The gliding motility lipoprotein GldH from Lewinellaceae poses a mixed chemical problem. The site combines an exposed strand edge, whose backbone offers hydrogen bonds among charged side chains, with loops rich in proline and small polar residues. A binder must replace the water around these polar groups while fitting the nonpolar patches between them.

Target sequence: MYEYQQATNGNGWSYADTLNFGFSIDDPHQPYDLEIIVDHTEQYAYENLYLNIYTTPPTGIRTKERISIDLAGDFGAWNGDCSGGECEYSIPILLDTRFPNVGTYQITLEQNSRDEPLPAITGLGLRLVESPEQ

Starting minibinder, 65 residues: RVELPPGSEEIEFQGKTIEFPADANPSDEEIDERIREAFGLAGRPVDPADRAEYRRRMAEARARR

Structure prediction before any mutation:
């Protein structure tokens, strides 16, 4: 199990301020769920957060995937837990997924909006948990 | 913005962007391992059609250089 959270820099999240997360895989057949944790203020201007996710396995062959995280629901209410003007939302982005190489994986998160910097995103985290058995 | 490493190319393959060394000539086994890695398929066979698509995407990317 792995969990780590990082703050963004200063007055918002810039394209250049990528966030890097490293974890080790000992059993390539163990399935995992990967969750993203998003910290944002109530002033966040959009319902969605657009991200590029880069995965660098021990082999070094990097992949990129684009995702969108719904921070607000159909009625405009924040999906996360909010207190004192600050919100935190956790959501799985990979389910029942195996990391086929033993060694250290790196995940890099890059914001993918048109705003540079992107205001009101205050932190990102990753959580890797073993998938429930079927 | 994250940049492509020097001496690398990229392909779009089944919703992901996969980087590869520009002059690589991977075996079928190496392609299968890259597909397994990209889609979390440890220990599972790769569909030969997916391997063929991966090779087509590489050839197309190299033809545009």
């Amino acid at each position: 199990m792995y969990e780590y959270q990082q703050a963004t820099n200063g007055n918002g999240w810039s394209y250049a301020d990528t966030l890097n997360f490293g974890f080790s895989i000992d059993d390539p057949h163990q399935p995992y769920d990967l969750e993203i944790i998003v910290d944002h203020t109530e002033q966040y201007a959009y319902e969605n957060l657009y991200l590029n996710i880069y995965t660098t396995p021990p082999t070094g062959i990097r992949t990129k995937e684009r995702i969108s995280i719904d921070l607000a629901g159909d009625f405009g209410a924040w999906n996360g837990d909010c207190s004192g003007g600050e919100c935190e939302y956790s959501i799985p982005i990979l389910l029942d997924t195996r990391f086929p190489n033993v060694g250290t994986y790196q995940i890099t998160l890059e914001q993918n909006s048109r705003d540079e910097p992107l205001p009101a995103i205050t932190g990102l985290g990753l959580r890797l948990v073993e998938s429930p058995e079927q | 913005r994250v940049e492509l490493p020097p001496g690398s190319e990229e392909i779009e393959f089944q919703g992901k962007t996969i980087e590869f060394p520009a002059d690589a000539n991977p075996s079928d086994e190496e392609i299968d391992e890259r597909i397994r890695e990209a889609f979390g398929l440890a220990g599972r066979p790769v569909d030969p059609a997916d391997r063929a698509e991966y090779r087509r995407r590489m050839a197309e990317a190299r033809a545009r250089r």

All structures and effects on binding described here come from computer prediction, not from experiment. Each mutant is built on the running best and compared with it.

## Mutant 1: R1M, I18W

With R1M and I18W, the modelled interaction gets much weaker. Binder Arg1, in the terminal loop, had rested on target Tyr15 and hydrogen-bonded to Asn112, while Ile18 in the binder's second strand lay against target Thr63. No reliable pose emerges. Methionine lacks arginine's donors and tryptophan may crowd the strand, so either could be responsible.

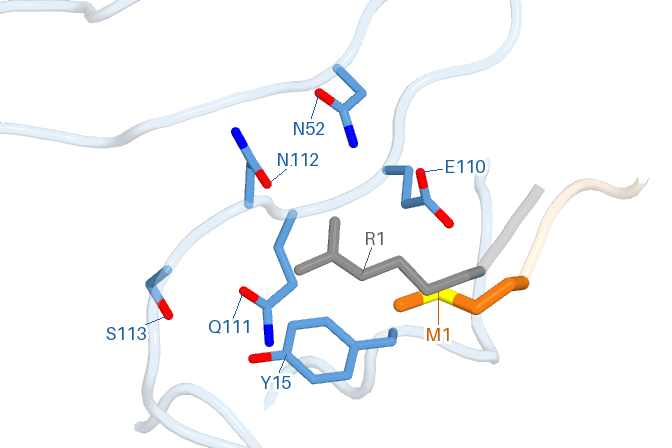
R1M near target Tyr15 and Asn112, with the old side chain gray, the new one orange and target residues blue. The close-ups each come from a single predicted structure, whose polar contacts are dashed; the text follows the consensus of the predictions, so the two can differ.

## Mutant 2: E33Y, E37H

E33Y and E37H, in the first helix, are strongly disfavored by the calculation. Binder Glu33 had no stable contact, but Glu37 lay against target Pro57, Pro100 and Tyr105, hydrogen-bonding to Asn101 and Tyr105. The mutant has no dependable placement, perhaps because histidine cannot reproduce the carboxylate's bonds.

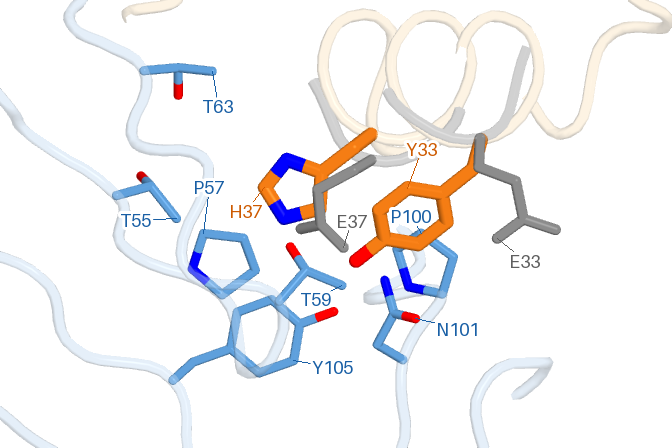
E37H and E33Y overlaid on the earlier pose, near target Pro57, Pro100, Asn101 and Tyr105.

## Mutant 3: V2I, E10S, E30Q

The swaps V2I, E10S and E30Q give a design predicted to bind better. Like valine, binder Ile2 touches target Tyr54 and Glu110 and bonds to the latter through its backbone, but the longer side chain also reaches Thr18. Binder positions 10 and 30 make no lasting contact before or after. Fuller packing is a plausible cause, though not an isolated one. All three swaps enter the running best.

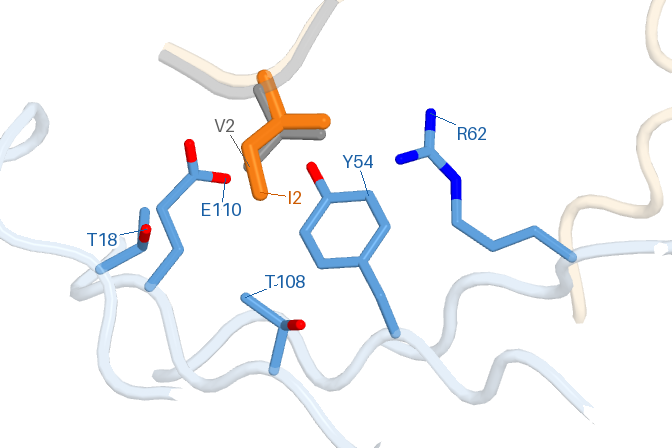
V2I beside target Thr18, Tyr54 and Glu110.

## Mutant 4: E19D, E33L

Combining E19D with E33L is far inferior by the score. Binder Glu19, in the second strand, had held target Arg62 through backbone pairing, packing and a salt bridge; Glu33 had no regular partner. Aspartate keeps the charge with less reach, but without a trustworthy pose the cause stays open.

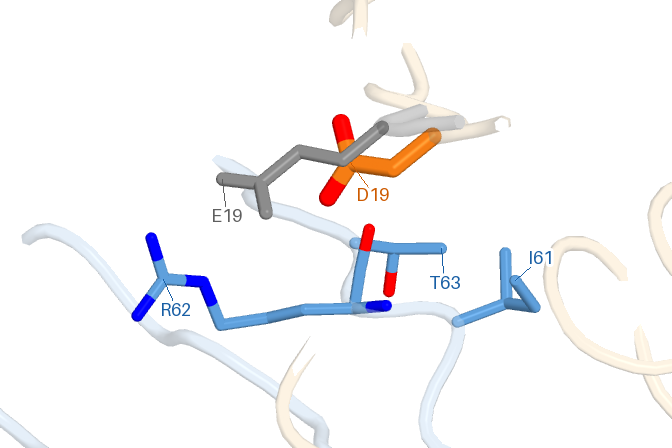
E19D overlaid on the earlier pose, beside target Arg62.

## Mutant 5: R1F, I2R, E33D

A mutant carrying R1F, I2R and E33D is expected to be a much weaker binder. Its position on the target is unresolved. Phenylalanine cannot make binder Arg1's hydrogen bonds to target Tyr15 and Asn112, and arginine brings charge where Ile2 fitted against target Thr18 and Tyr54. These seem likelier causes than shortening the unengaged binder Glu33.

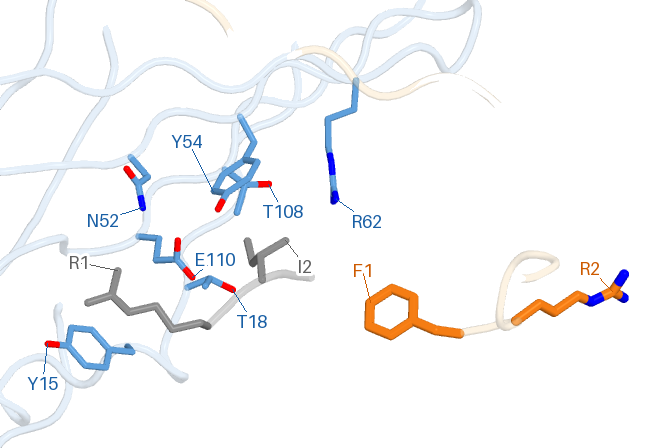
R1F and I2R overlaid on the earlier pose, near target Tyr15, Thr18, Tyr54 and Glu110.

## Mutant 6: S8Y, R34Y

The modelled interaction gets stronger with S8Y and R34Y. In the first helix, binder Arg34 touched only target Ile61; tyrosine covers Thr59 too, and binder Glu33 and Glu37 also settle against that threonine. A flat ring may suit this uncharged patch, although the swap at binder position 8, which makes no stable contact, could contribute. Both are carried forward.

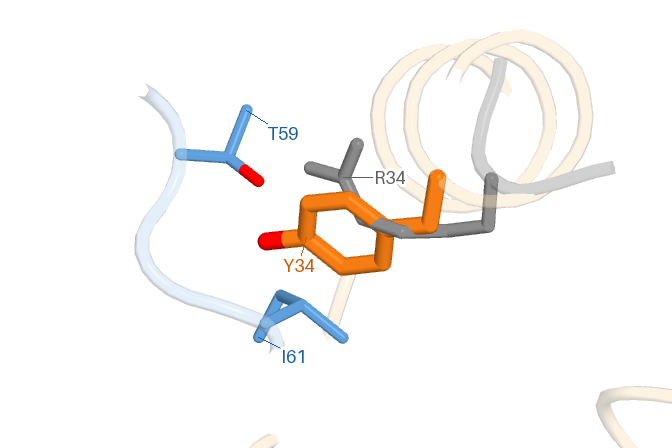
R34Y against target Thr59 and Ile61.

## Mutant 7: P5L, Y34Q

P5L together with Y34Q is predicted to bind far worse. Binder Pro5 only grazed target Arg62, and leucine finds no lasting partner. Gln34 keeps target Ile61, but the binder shifts and its positions 33, 34 and 37 all lose Thr59. The ring may have steadied the helix, and proline the terminal loop.

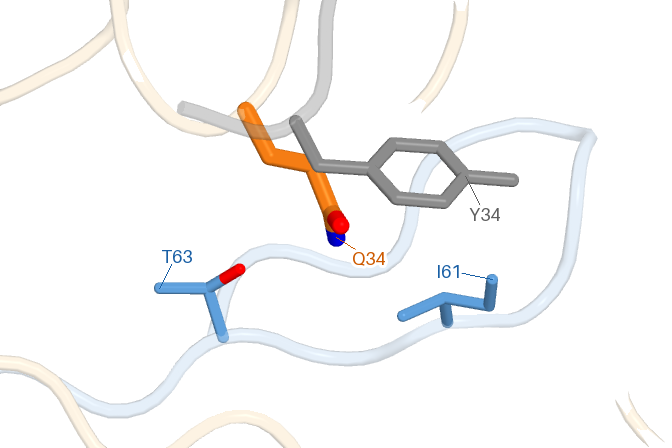
Y34Q near target Ile61 and Thr63, with the old binder overlaid on the new pose.

## Mutant 8: R36W, E37D

The calculation heavily disfavors R36W with E37D. Binder Trp36 lies against target Pro100, which arginine merely brushed. Asp37 touches target Pro57 and Pro100 but lacks glutamate's hydrogen bonds to Thr59 and Asn101, and binder Tyr34 leaves Thr59. The right charge on a shorter side chain appears insufficient.

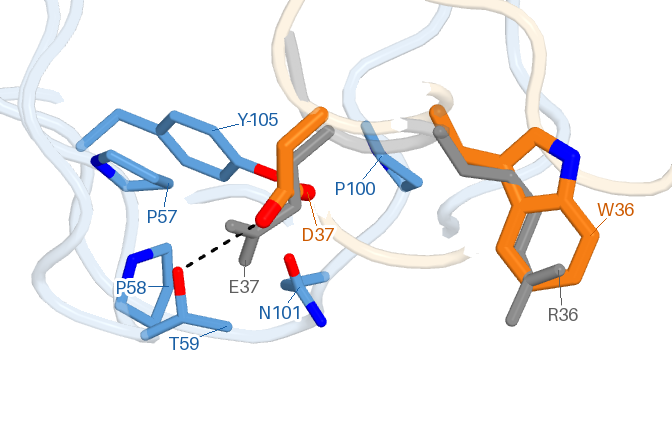
E37D and R36W near target Pro57, Thr59, Pro100 and Asn101.

## Mutant 9: Y34W, E37Q, A38G

With Y34W, E37Q and A38G, the design is markedly inferior by the score. Binder Trp34 keeps target Ile61 and Gln37 still bonds to Asn101, but both lose Thr59, as does binder Glu33. An amide may be a poorer partner for that threonine than a carboxylate. Binder Gly38 skims target Thr63 as alanine did, though it could loosen the helix.

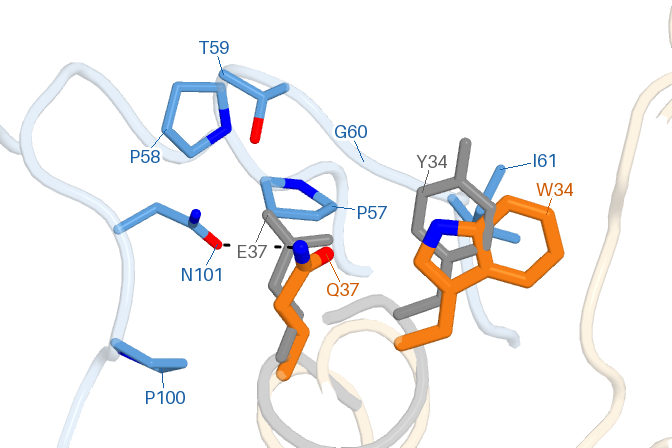
E37Q and Y34W near target Thr59, Ile61 and Asn101.

## Mutant 10: T17Y, E33N

T17Y and E33N yield what is expected to be a weaker binder. In the second strand, binder Tyr17 preserves threonine's backbone pairing and packing with target Lys64, and adds packing and a hydrogen bond with Arg66. Binder Lys16 also rests on target Glu65. However, binder Asn33 and Tyr34 lose target Thr59, which may outweigh these gains.

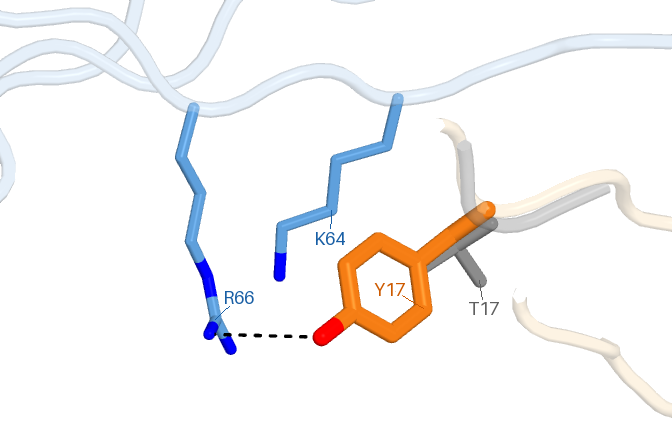
T17Y beside target Lys64 and Arg66.

## Mutant 11: I2V, E37F

On introducing I2V and E37F, the modelled interaction gets considerably weaker. Binder Val2 gives up target Thr18. Phe37 lies against target Thr55, Pro100 and Tyr105 but cannot replace glutamate's hydrogen bonds. Binder Glu33 now bonds to target Asn101 and Pro5 meets Arg62, yet the helix loses Thr59. Nonpolar packing seems a poor substitute here.

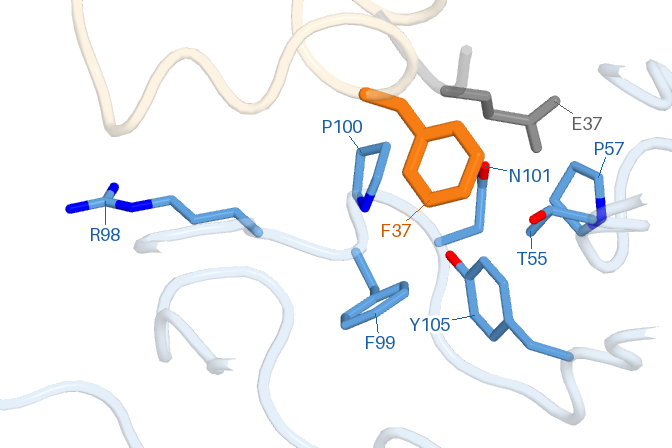
E37F near target Thr55, Pro100 and Tyr105.

## Mutant 12: K16Y, Y54T

The pair K16Y and Y54T is predicted to bind much worse. No credible pose is found. Tyrosine cannot form binder Lys16's salt bridge with target Glu65. The binder's own Tyr54, in its second helix, scarcely reached target Ile61, though replacing it might disturb the fold.

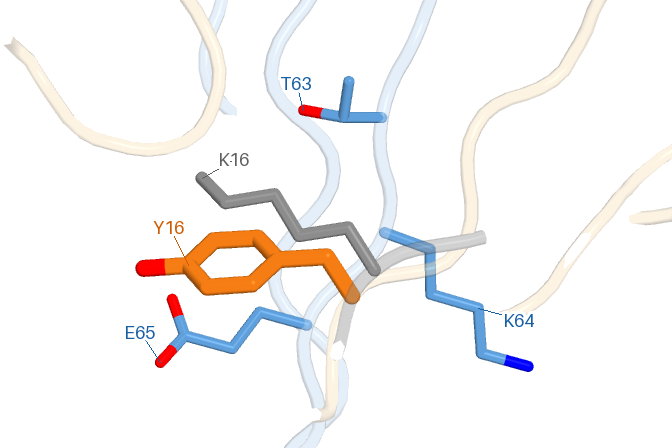
K16Y near target Lys64 and Glu65.

## Mutant 13: K16S, E19Q, E37N

K16S, E19Q and E37N are sharply disfavored by the calculation. They remove the charges that paired with target Glu65 and Arg62, along with the carboxylate bonded to target Thr59 and Asn101. The binder has no well-defined placement, and the loss cannot be apportioned among the swaps.

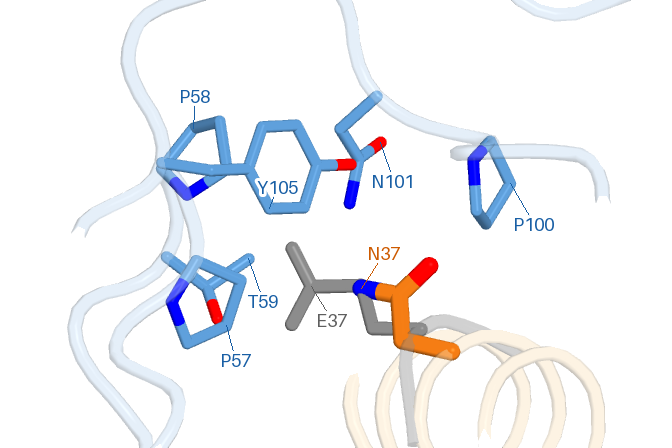
E37N overlaid on the earlier pose, near target Thr59 and Asn101.

## Mutant 14: E9R, R44V

The design with E9R and R44V is superior by the score. Neither binder position, in the first strand and a loop respectively, has a stable target contact before or after, so contacts do not explain the result. Binder Arg44 lay near target Arg98 in the starting design, making reduced repulsion a tentative possibility. Both swaps join the running best.

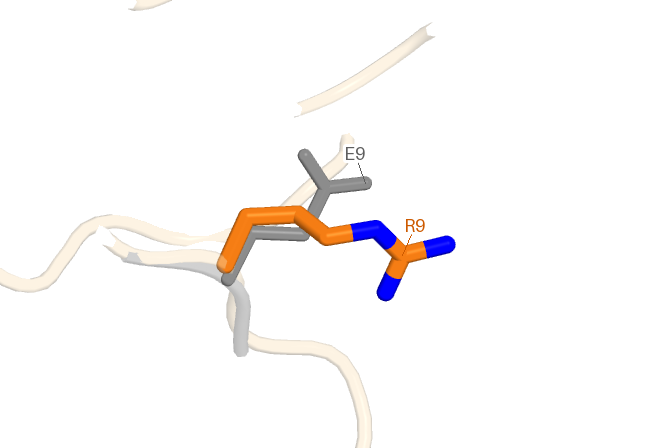
E9R, with no target residue close enough to be drawn.

## Mutant 15: R36Y, E37K, Y54W

R36Y, E37K and Y54W produce what is expected to be a far weaker binder. Lys37 abandons glutamate's partners for target Leu94, Thr97 and Phe99, while binder positions 36 and 54 lose their faint contacts. The binder moves, gaining contacts with target Ile61 and Glu65 but losing those with Thr59 and Arg98. Lysine's inability to accept hydrogen bonds may explain the displacement.

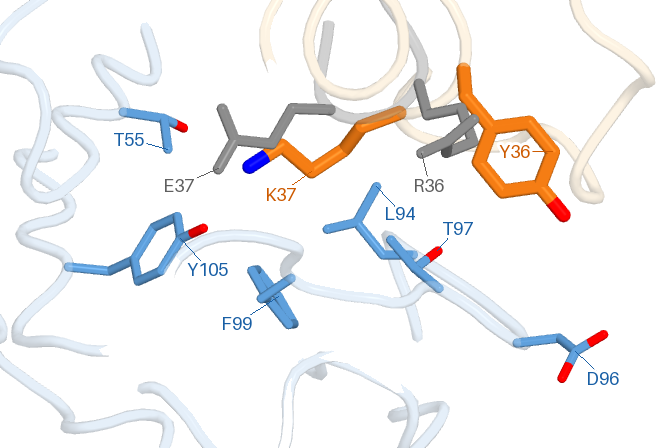
E37K and R36Y near target Leu94, Thr97 and Phe99, with the old binder overlaid on the new pose.

## Mutant 16: E37Q, G40A

E37Q with G40A is predicted to bind substantially worse. Binder Gln37 retains none of glutamate's contacts, and Ala40 brushes target Thr97 and Arg98 but no longer Pro100. The shifted binder loses its packing on target Thr59 and Arg98, while its Met58 meets target Pro92 and Ile93. The missing carboxylate is suspect, although alanine may also strain the loop.

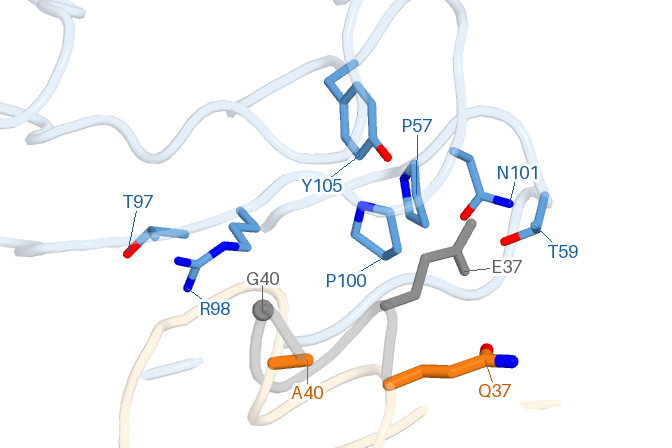
E37Q and G40A near target Thr59, Arg98, Pro100 and Asn101.

## Mutant 17: R1Y, E19D

The modelled interaction gets much weaker with R1Y and E19D. Binder Asp19 keeps glutamate's contacts with target Arg62, including the salt bridge. Tyr1, however, loses target Tyr15 and Asn112 and bonds through its backbone to Glu110. Binder Ile2 trades Glu110 for a backbone bond to target Tyr54, and binder Glu3 releases Arg62. Despite a new backbone bond between binder Gly40 and target Arg98, the rearranged terminus probably costs more.

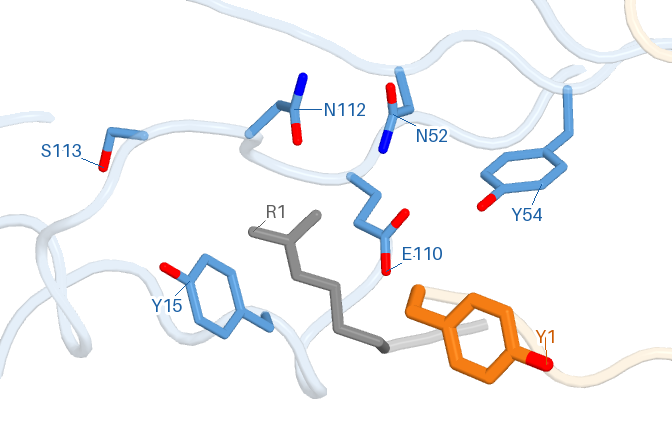
R1Y near target Tyr15, Glu110 and Asn112.

## The final design

Mutant 14 is the best overall, carrying V2I, S8Y, E9R, E10S, E30Q, R34Y and R44V. It is predicted to bind far better than the starting design, with a confidently modelled interface.

Final sequence: RIELPPGYRSIEFQGKTIEFPADANPSDEQIDEYIREAFGLAGVPVDPADRAEYRRRMAEARARR

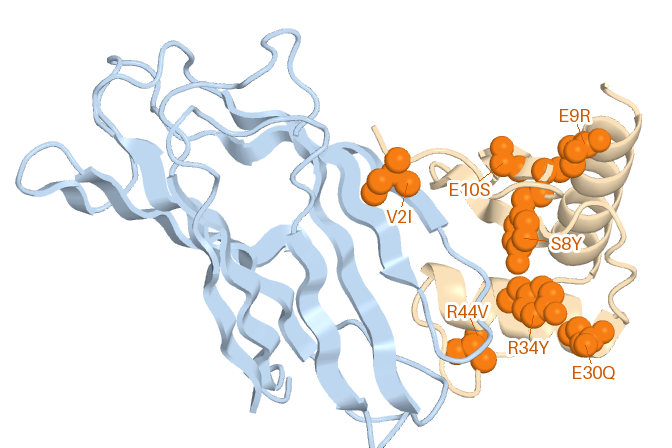
The final complex, with the target pale blue, the binder pale orange and side chains that differ from the start as orange spheres.

The predictions favor a binder that holds three regions, though no swap was tested alone. At the terminus, they favor arginine at position 1, hydrogen-bonded to target Tyr15 and Asn112, and a branched nonpolar isoleucine at position 2 against target Thr18, Tyr54, Thr108 and Glu110. Along the strand edge, binder Thr17 and Glu19 pair their backbones with target Lys64 and Arg62, and Ile18 covers target Thr63. A positive side chain at binder position 16 and a negative one at 19 complement target Glu65 and Arg62.

At the loops, the predictions favor binder Glu33 and Tyr34 against target Thr59, with the ring also covering Ile61, and a small Ala42 against target Arg98 and Pro100. Above all they favor glutamate at position 37, long enough to lie between the target's prolines and accept hydrogen bonds from Thr59 and Asn101. Every mutant that replaces binder Glu37 or Arg1 fares much worse in the calculation. Those swaps are the clearest to avoid, along with removing the strand's charges or gaining contacts elsewhere at the expense of target Thr59.